# Shaping a minibinder against aminodeoxychorismate/anthranilate synthase component II

The target is aminodeoxychorismate/anthranilate synthase component II from Bdellovibrionota.

Target sequence: MKKATFIDFEDSFSFNVVQELTEVGFDVTVINWKDFETLPESGLLVLGPGPGHPDDYQQLFPLIKTWLEKKAPFFGVCLGHQIFWRLQGEEVLRSKEPLHGQKVRLDLTPDWREWLGIHKEVFVQRYNSLAVMGQASLRNPYLTNFIQNDEILITRGPHLLTYQFHPESIGTSYRTEFMRPVYRDLV

Starting binder: NNIEKLFELLEELKERLGGVDDDMLLNFIEQVMSMVRLGIKDKELRFKYMKNFIERHFEVGEDDEEFIEEFIHEFYDVIKKILEEQ

Co-folded model of the target and the binder:
Amino acid sequence: MKKATFIDFEDSFSFNVVQELTEVGFDVTVINWKDFETLPESGLLVLGPGPGHPDDYQQLFPLIKTWLEKKAPFFGVCLGHQIFWRLQGEEVLRSKEPLHGQKVRLDLTPDWREWLGIHKEVFVQRYNSLAVMGQASLRNPYLTNFIQNDEILITRGPHLLTYQFHPESIGTSYRTEFMRPVYRDLV
Amino acid sequence: NNIEKLFELLEELKERLGGVDDDMLLNFIEQVMSMVRLGIKDKELRFKYMKNFIERHFEVGEDDEEFIEEFIHEFYDVIKKILEEQ
Repeated sequence: MKKATFIDFEDSFSFNVVQELTEVGFDVTVINWKDFETLPESGLLVLGPGPGHPDDYQQLFPLIKTWLEKKAPFFGVCLGHQIFWRLQGEEVLRSKEPLHGQKVRLDLTPDWREWLGIHKEVFVQRYNSLAVMGQASLRNPYLTNFIQNDEILITRGPHLLTYQFHPESIGTSYRTEFMRPVYRDLV
Repeated sequence: NNIEKLFELLEELKERLGGVDDDMLLNFIEQVMSMVRLGIKDKELRFKYMKNFIERHFEVGEDDEEFIEEFIHEFYDVIKKILEEQ
């Protein structure tokens, strides 16, 4: 059983992410962000969703940066996606679509559809007022990003995956397909 | 039965609180189911997260505190019983 350390930012959906990680096959250890003082020895590091701006958690940045510099397995959801990009030196700004509902259609390209195994219409649940703008992709060409409406919604690298949206939410179609790469490819 | 009790509690929540839409209610049920399946035994932790969900996503007034507390305890127990029956 693969191991995961989930950093809990006390979000409404924290335990839904933990349950989805467990369902896909991880043995999950949950650590409240206030208690996150040492890196796990191995396995997946997961930064969960959470309130506020990623800079509100900048005391954690040195620890997370060390993990990323080791190219160790990383998964980020919502806030975790934004912390990752802040650590790449990119800004996290107010979303261009603050008036959109909670559910957004993803216009996935054929490459992303093949990678995820999603061949029909897909909707994802978004609760974020903050976003990473698409131009950040240009400064980080070694990452593969899915960009829609000038916002990065998915980031993929050799040892990392981040979603701006909530793959754990009931409003997200194909939840299993969004979670499967976390188990299959990162650890 | 426990499924009937679940629906009674959900209707009670919808009647008492504003802004209770079906999608968010399903997400709330999923949160509680997740905590039960994960075997979280810390009652204060369970209460904290359930209360936070309700207060963040539904319209809650100051007069609702006792209702929410009673609802949380009953709702958790009903979900636990339903999952144990399966």

All structures and binding outcomes here are computed predictions, not laboratory measurements.

## The face of binder helix 2

The first candidate combines Gln31→Arg and Met35→Asn. In the starting binder, Gln31 hydrogen-bonds to the backbone of target Ser12, and Met35 rests against target Phe15. The candidate ranks far lower and cannot be placed reliably on the target. A bulky charge at 31 or the loss of nonpolar contact at 35 could be responsible. The starting design remains the current lead.

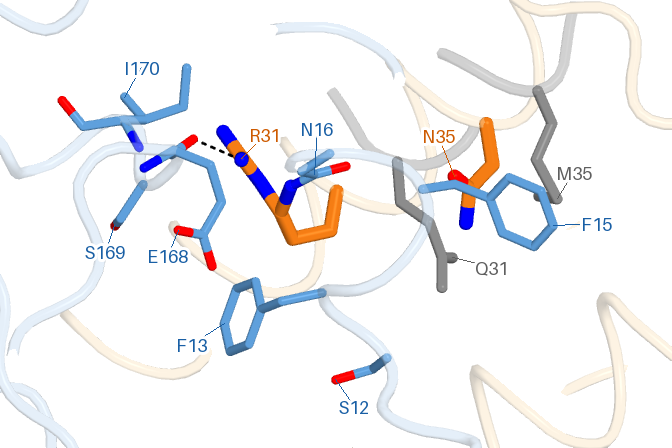
Gln31→Arg and Met35→Asn near target Ser12, Phe15 and Asn16, with old side chains in gray, new ones in orange and target residues in blue. In every panel, a dashed line is a polar contact in that particular model; the text counts only contacts that most of the models share.

Asn27→His replaces a residue that touches target Phe13 and Ile170 and hydrogen-bonds to Tyr127, Ser169 and the Ile170 backbone. The predicted effect is neutral, and the swap is not kept. Histidine retains the Tyr127 bond and the packing, and reaches target Gln125, which may offset the hydrogen bonds it gives up.

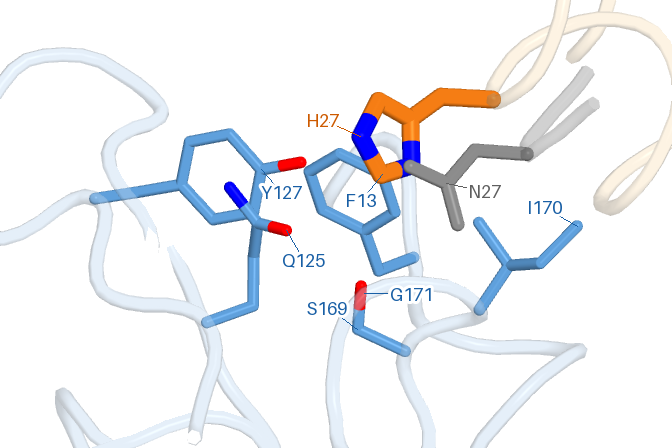
Asn27→His among target Phe13, Gln125, Tyr127, Ser169 and Ile170.

Leu26→Ala and Leu38→Ala come together. Leu26 lies against target Ile170, while Leu38 covers target Phe15, Val18 and Gln19. Predicted affinity decreases sharply, so both leucines stay. Binder Ala26 still reaches Ile170, but Ala38 makes no lasting contact, which suggests that the uncovered patch around target Phe15 is the greater loss.

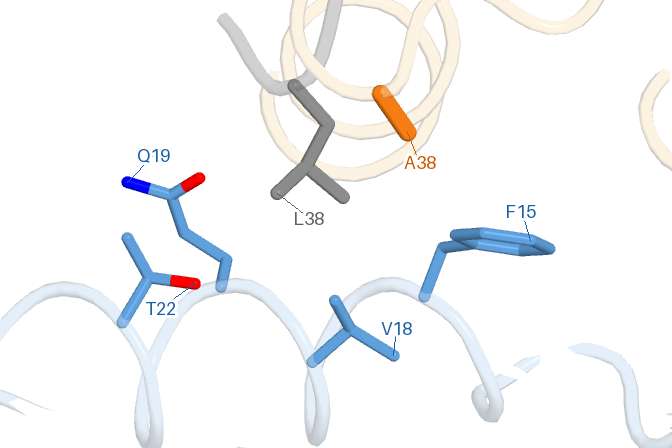
Leu38→Ala opposite target Phe15, Val18, Gln19 and Thr22.

## Binder helix 3 and the target's Glu10 loop

Lys48→His alters the binder's salt-bridge partner for target Glu10. This candidate ranks worse and is set aside. Histidine only grazes Glu10, probably because it is shorter than lysine and mostly uncharged at neutral pH.

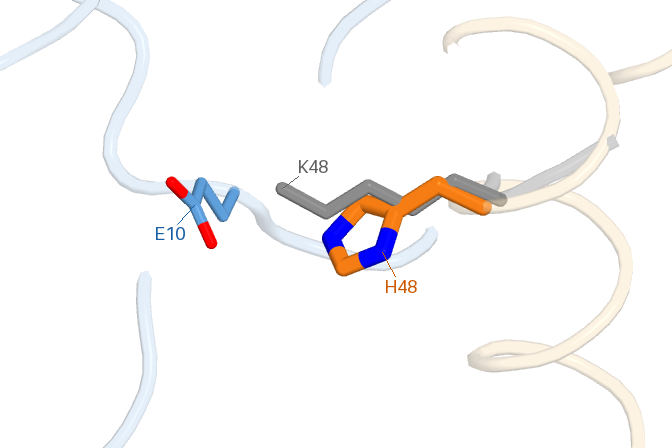
Lys48→His beside target Glu10.

The next candidate pairs Tyr49→Leu with His57→Asn. Tyr49 hydrogen-bonds to target Asp8 and lies against Asp8, Glu10 and Phe15; binder His57 touches and hydrogen-bonds to target Ser12. The pair underperforms heavily in silico and is dropped. No dependable binding arrangement emerges. Leucine lacks tyrosine's ring and hydroxyl, a plausible cause, although the swap at 57 may contribute.

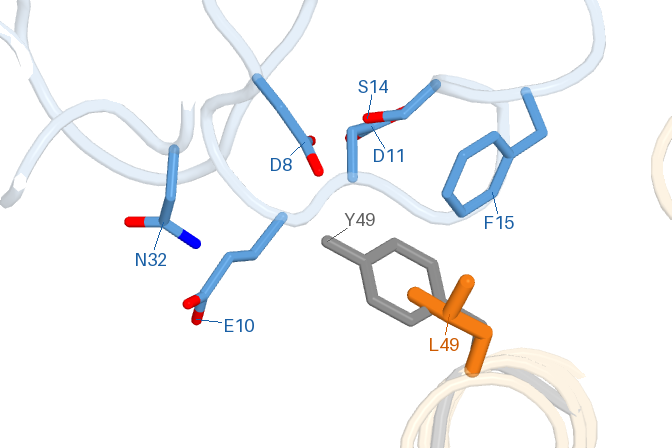
Tyr49→Leu, with the variant laid onto the earlier design's pose, near target Asp8, Glu10 and Phe15.

## Around target Ile170 and Phe15

Leu26→Glu changes a residue resting on target Ile170, and the accompanying Asn52→Ile changes one with no persistent target contact. The candidate ranks far higher and becomes the current lead. Binder Glu26 still meets Ile170, and Ile52 brushes target Glu10 and Ser12. Elsewhere, binder Leu45 gains contact with target Phe15 as Ser34 loses it, and binder Arg56 forms a salt bridge with target Asp11. These modest shifts do not readily explain so large a gain, and neither swap can be credited alone.

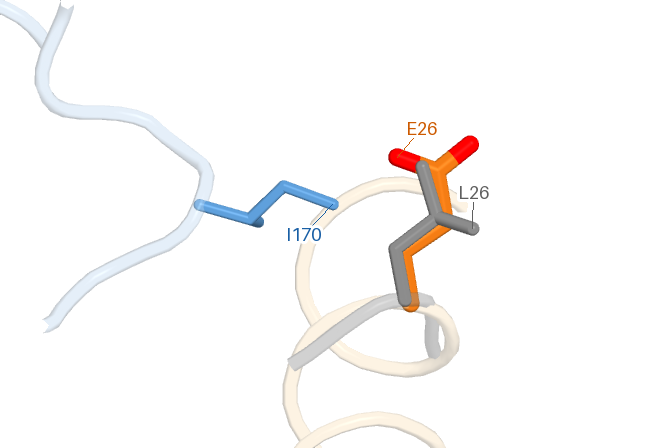
Leu26→Glu beside target Ile170.

Glu30→Trp is tried with Gly39→Arg. In the current lead, Glu30 only skims target Asn16 and Arg175, and Gly39 sits in a binder loop without steady target contact. The predicted effect is positive, and both swaps are carried forward. Trp30 lies against target Ile170 and Arg175 and hydrogen-bonds to the backbone of target Glu168. Since Arg39 finds no regular partner, the broad indole ring is the likelier contributor.

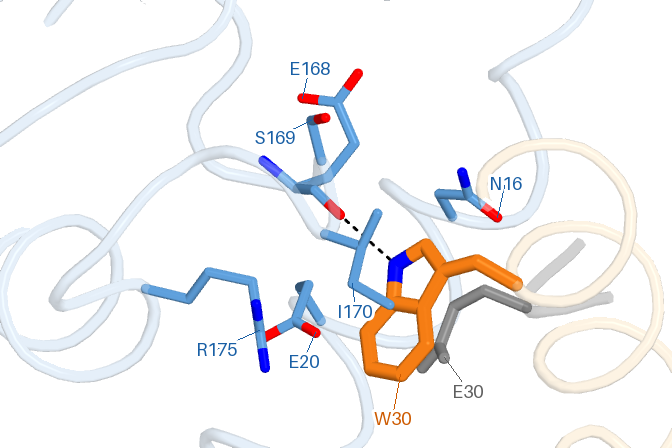
Glu30→Trp among target Asn16, Glu168, Ile170 and Arg175.

Met24→Ala and Leu45→His alter a faint contact with target Tyr127 and a firmer one with target Phe15, respectively. The candidate ranks far worse and is discarded. Ala24 loses touch with the target, His45 stays against Phe15, and binder Asn27 and Trp30 let go of target Tyr127 and Arg175. A polar ring may suit Phe15 less well than leucine does, but the swaps' effects cannot be separated.

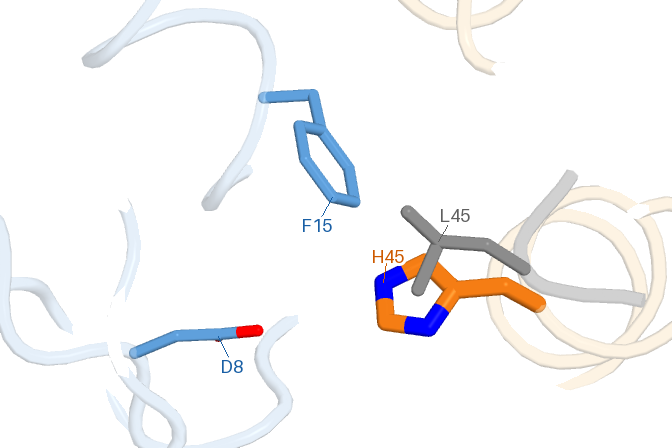
Leu45→His near target Asp8 and Phe15.

Trp30→Val, made alone, replaces the ring that engages target Glu168, Ile170 and Arg175. Predicted affinity decreases, and tryptophan stays. Valine makes only glancing contact with target Asn16 and Ile170. This isolates a contribution from Trp30, probably through its reach, flat surface and hydrogen-bond donor.

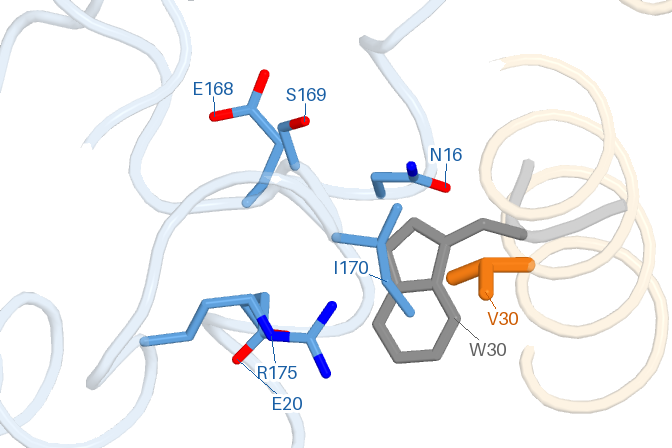
Trp30→Val near target Asn16, Glu168, Ile170 and Arg175.

Another candidate joins Leu38→Ile to Arg56→His. Leu38 now contacts target Phe15, Val18, Gln19 and Thr22. Binder Arg56 pairs with target Asp11, hydrogen-bonds to the Glu10 backbone and touches Pro51. The predicted effect is strongly negative, and neither swap is kept. Ile38 retains only target Val18, while His56 just skims target Ser12. Isoleucine branches closer to the backbone than leucine and may fit this patch poorly, though the lost arginine contacts could also matter.

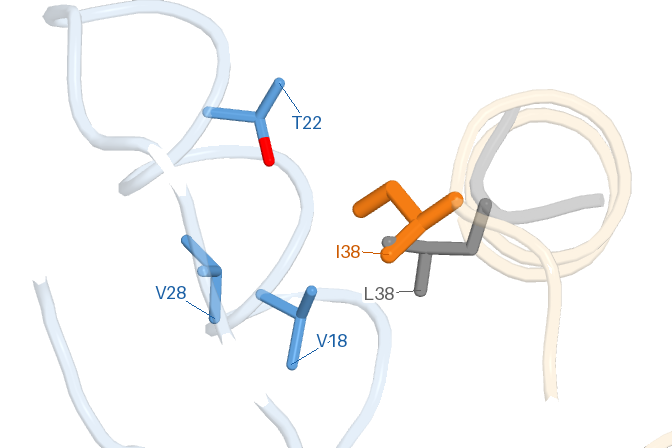
Leu38→Ile, with the old binder laid onto the new pose, near target Val18, Thr22 and Val28.

## Polar contacts at target Asp8 and Tyr127

Gln31→His accompanies Tyr49→Lys. Gln31 lightly touches target Ser12 and Asn16, while Tyr49 bonds to target Asp8 and rests on Glu10 and Phe15. The candidate ranks far lower, leaving the current lead in place. His31 hydrogen-bonds to the Ser12 backbone, and Lys49 forms a salt bridge with Asp8 while still touching Phe15. These contacts look reasonable, so the cause is uncertain; a flexible lysine may be a poor substitute for a rigid ring.

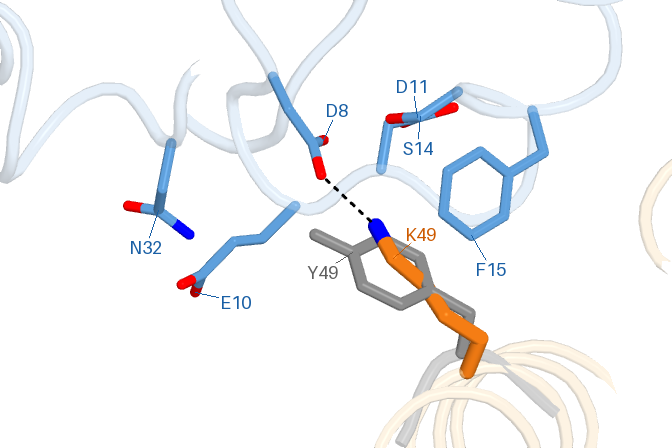
Tyr49→Lys among target Asp8, Glu10 and Phe15.

Asn27→Glu changes a residue that now touches target Phe13 and hydrogen-bonds to Tyr127. The candidate outperforms the current lead in silico and takes its place. Glu27 keeps those contacts, adds a hydrogen bond to target Ser169 and settles against Ser169 and Ile170. Its longer side chain and carboxylate appear well suited to spanning the tyrosine and serine.

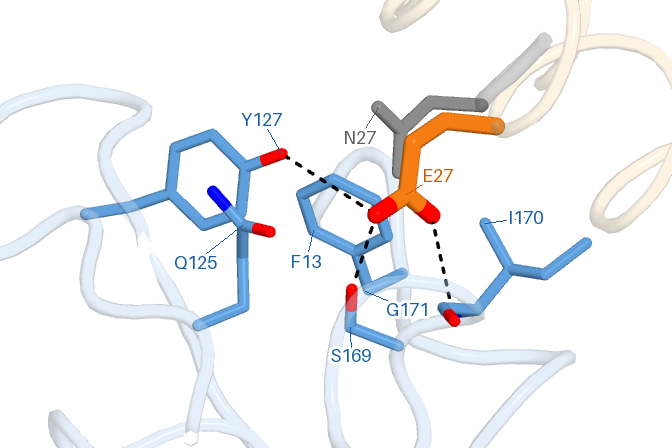
Asn27→Glu among target Phe13, Tyr127, Ser169 and Ile170.

Glu27→Val and Tyr49→Gln together replace the hydrogen-bond partner of target Tyr127 and Ser169 and that of target Asp8. Predicted affinity decreases steeply, and the pair is rejected. The binder's position on the target becomes uncertain. Valine's side chain cannot hydrogen-bond and glutamine has no aromatic face, so either site, or both, may be disrupted.

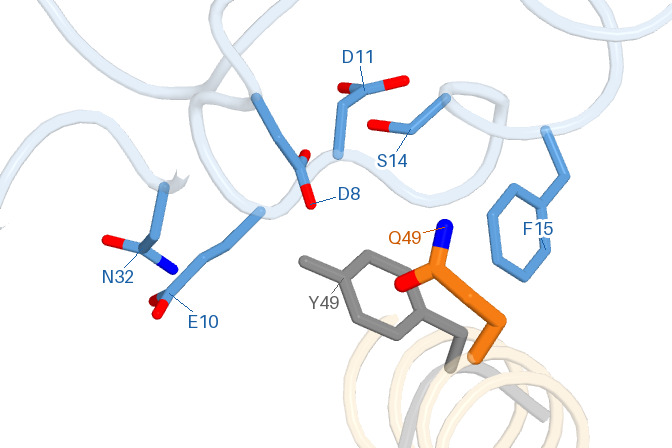
Tyr49→Gln near target Asp8, Glu10 and Phe15.

## The flank of binder helix 3 and beyond

Leu45→Ile and Arg56→Gln change a contact with target Phe15 and a salt bridge with target Asp11. The candidate ranks about the same and is not adopted. Ile45 still rests on Phe15, Gln56 hydrogen-bonds to target Ser12, and binder Glu27 gains a bond to the backbone of target Gly171. The salt bridge thus seems replaceable when other contacts compensate.

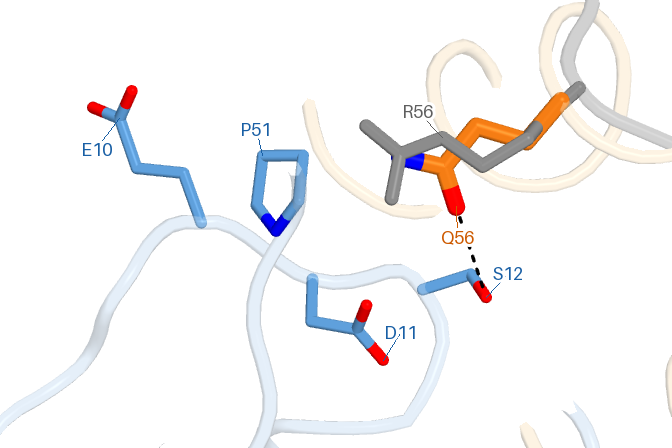
Arg56→Gln near target Glu10, Asp11, Ser12 and Pro51.

Asp63→Glu, in a binder loop, is combined with Val78→Ile, in helix 4. Neither original residue has a steady target contact. Predicted affinity is essentially unchanged, and the current lead stands. The new side chains also stay out of the interface, which probably explains why these conservative swaps matter little.

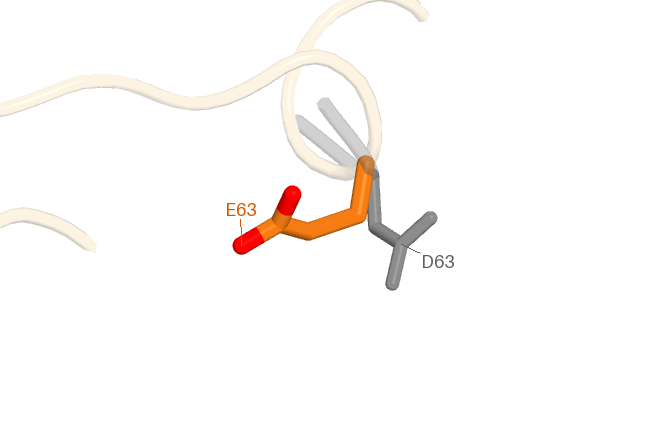
Asp63→Glu, with no target residue close enough to be drawn.

## The whole interface

The best design carries Leu26→Glu, Asn27→Glu, Glu30→Trp, Gly39→Arg and Asn52→Ile. It ranks far higher than the start, and its interface is predicted with confidence.

Final binder: NNIEKLFELLEELKERLGGVDDDMLEEFIWQVMSMVRLRIKDKELRFKYMKIFIERHFEVGEDDEEFIEEFIHEFYDVIKKILEEQ

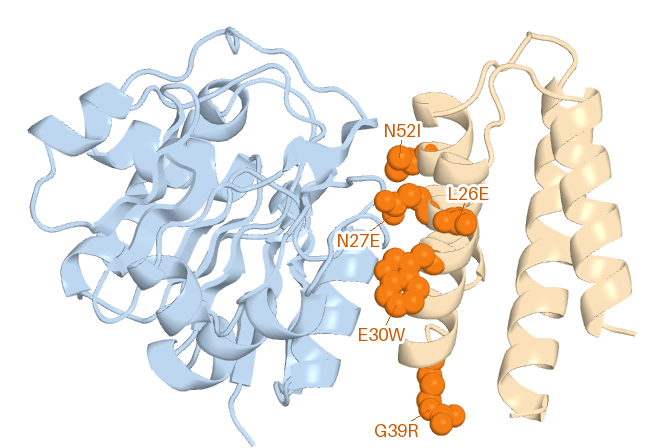
The final complex, with the target in pale blue, the binder in pale orange and side chains that differ from the start as orange spheres.

The predictions favor a binder that covers target Phe15 with nonpolar side chains, here Met35, Leu38, Ile40 and Leu45, together with the ring of Tyr49, whose hydroxyl reaches target Asp8. Binder Phe53 and His57 sit against target Ser12 and Phe13.

Single swaps give the clearest preferences: glutamate at 27 to bond with target Tyr127 and Ser169, a large aromatic at 30 against target Ile170 and Arg175, and a long positive side chain at 48 for target Glu10. Binder Glu26 and Ile52 are favored as a pair.

The predictions disfavor a small residue at 30 and histidine at 48. On the less direct evidence of paired swaps, they also argue against replacing Tyr49, shortening or reshaping Leu38, and putting polar residues at 35 or 45 against target Phe15.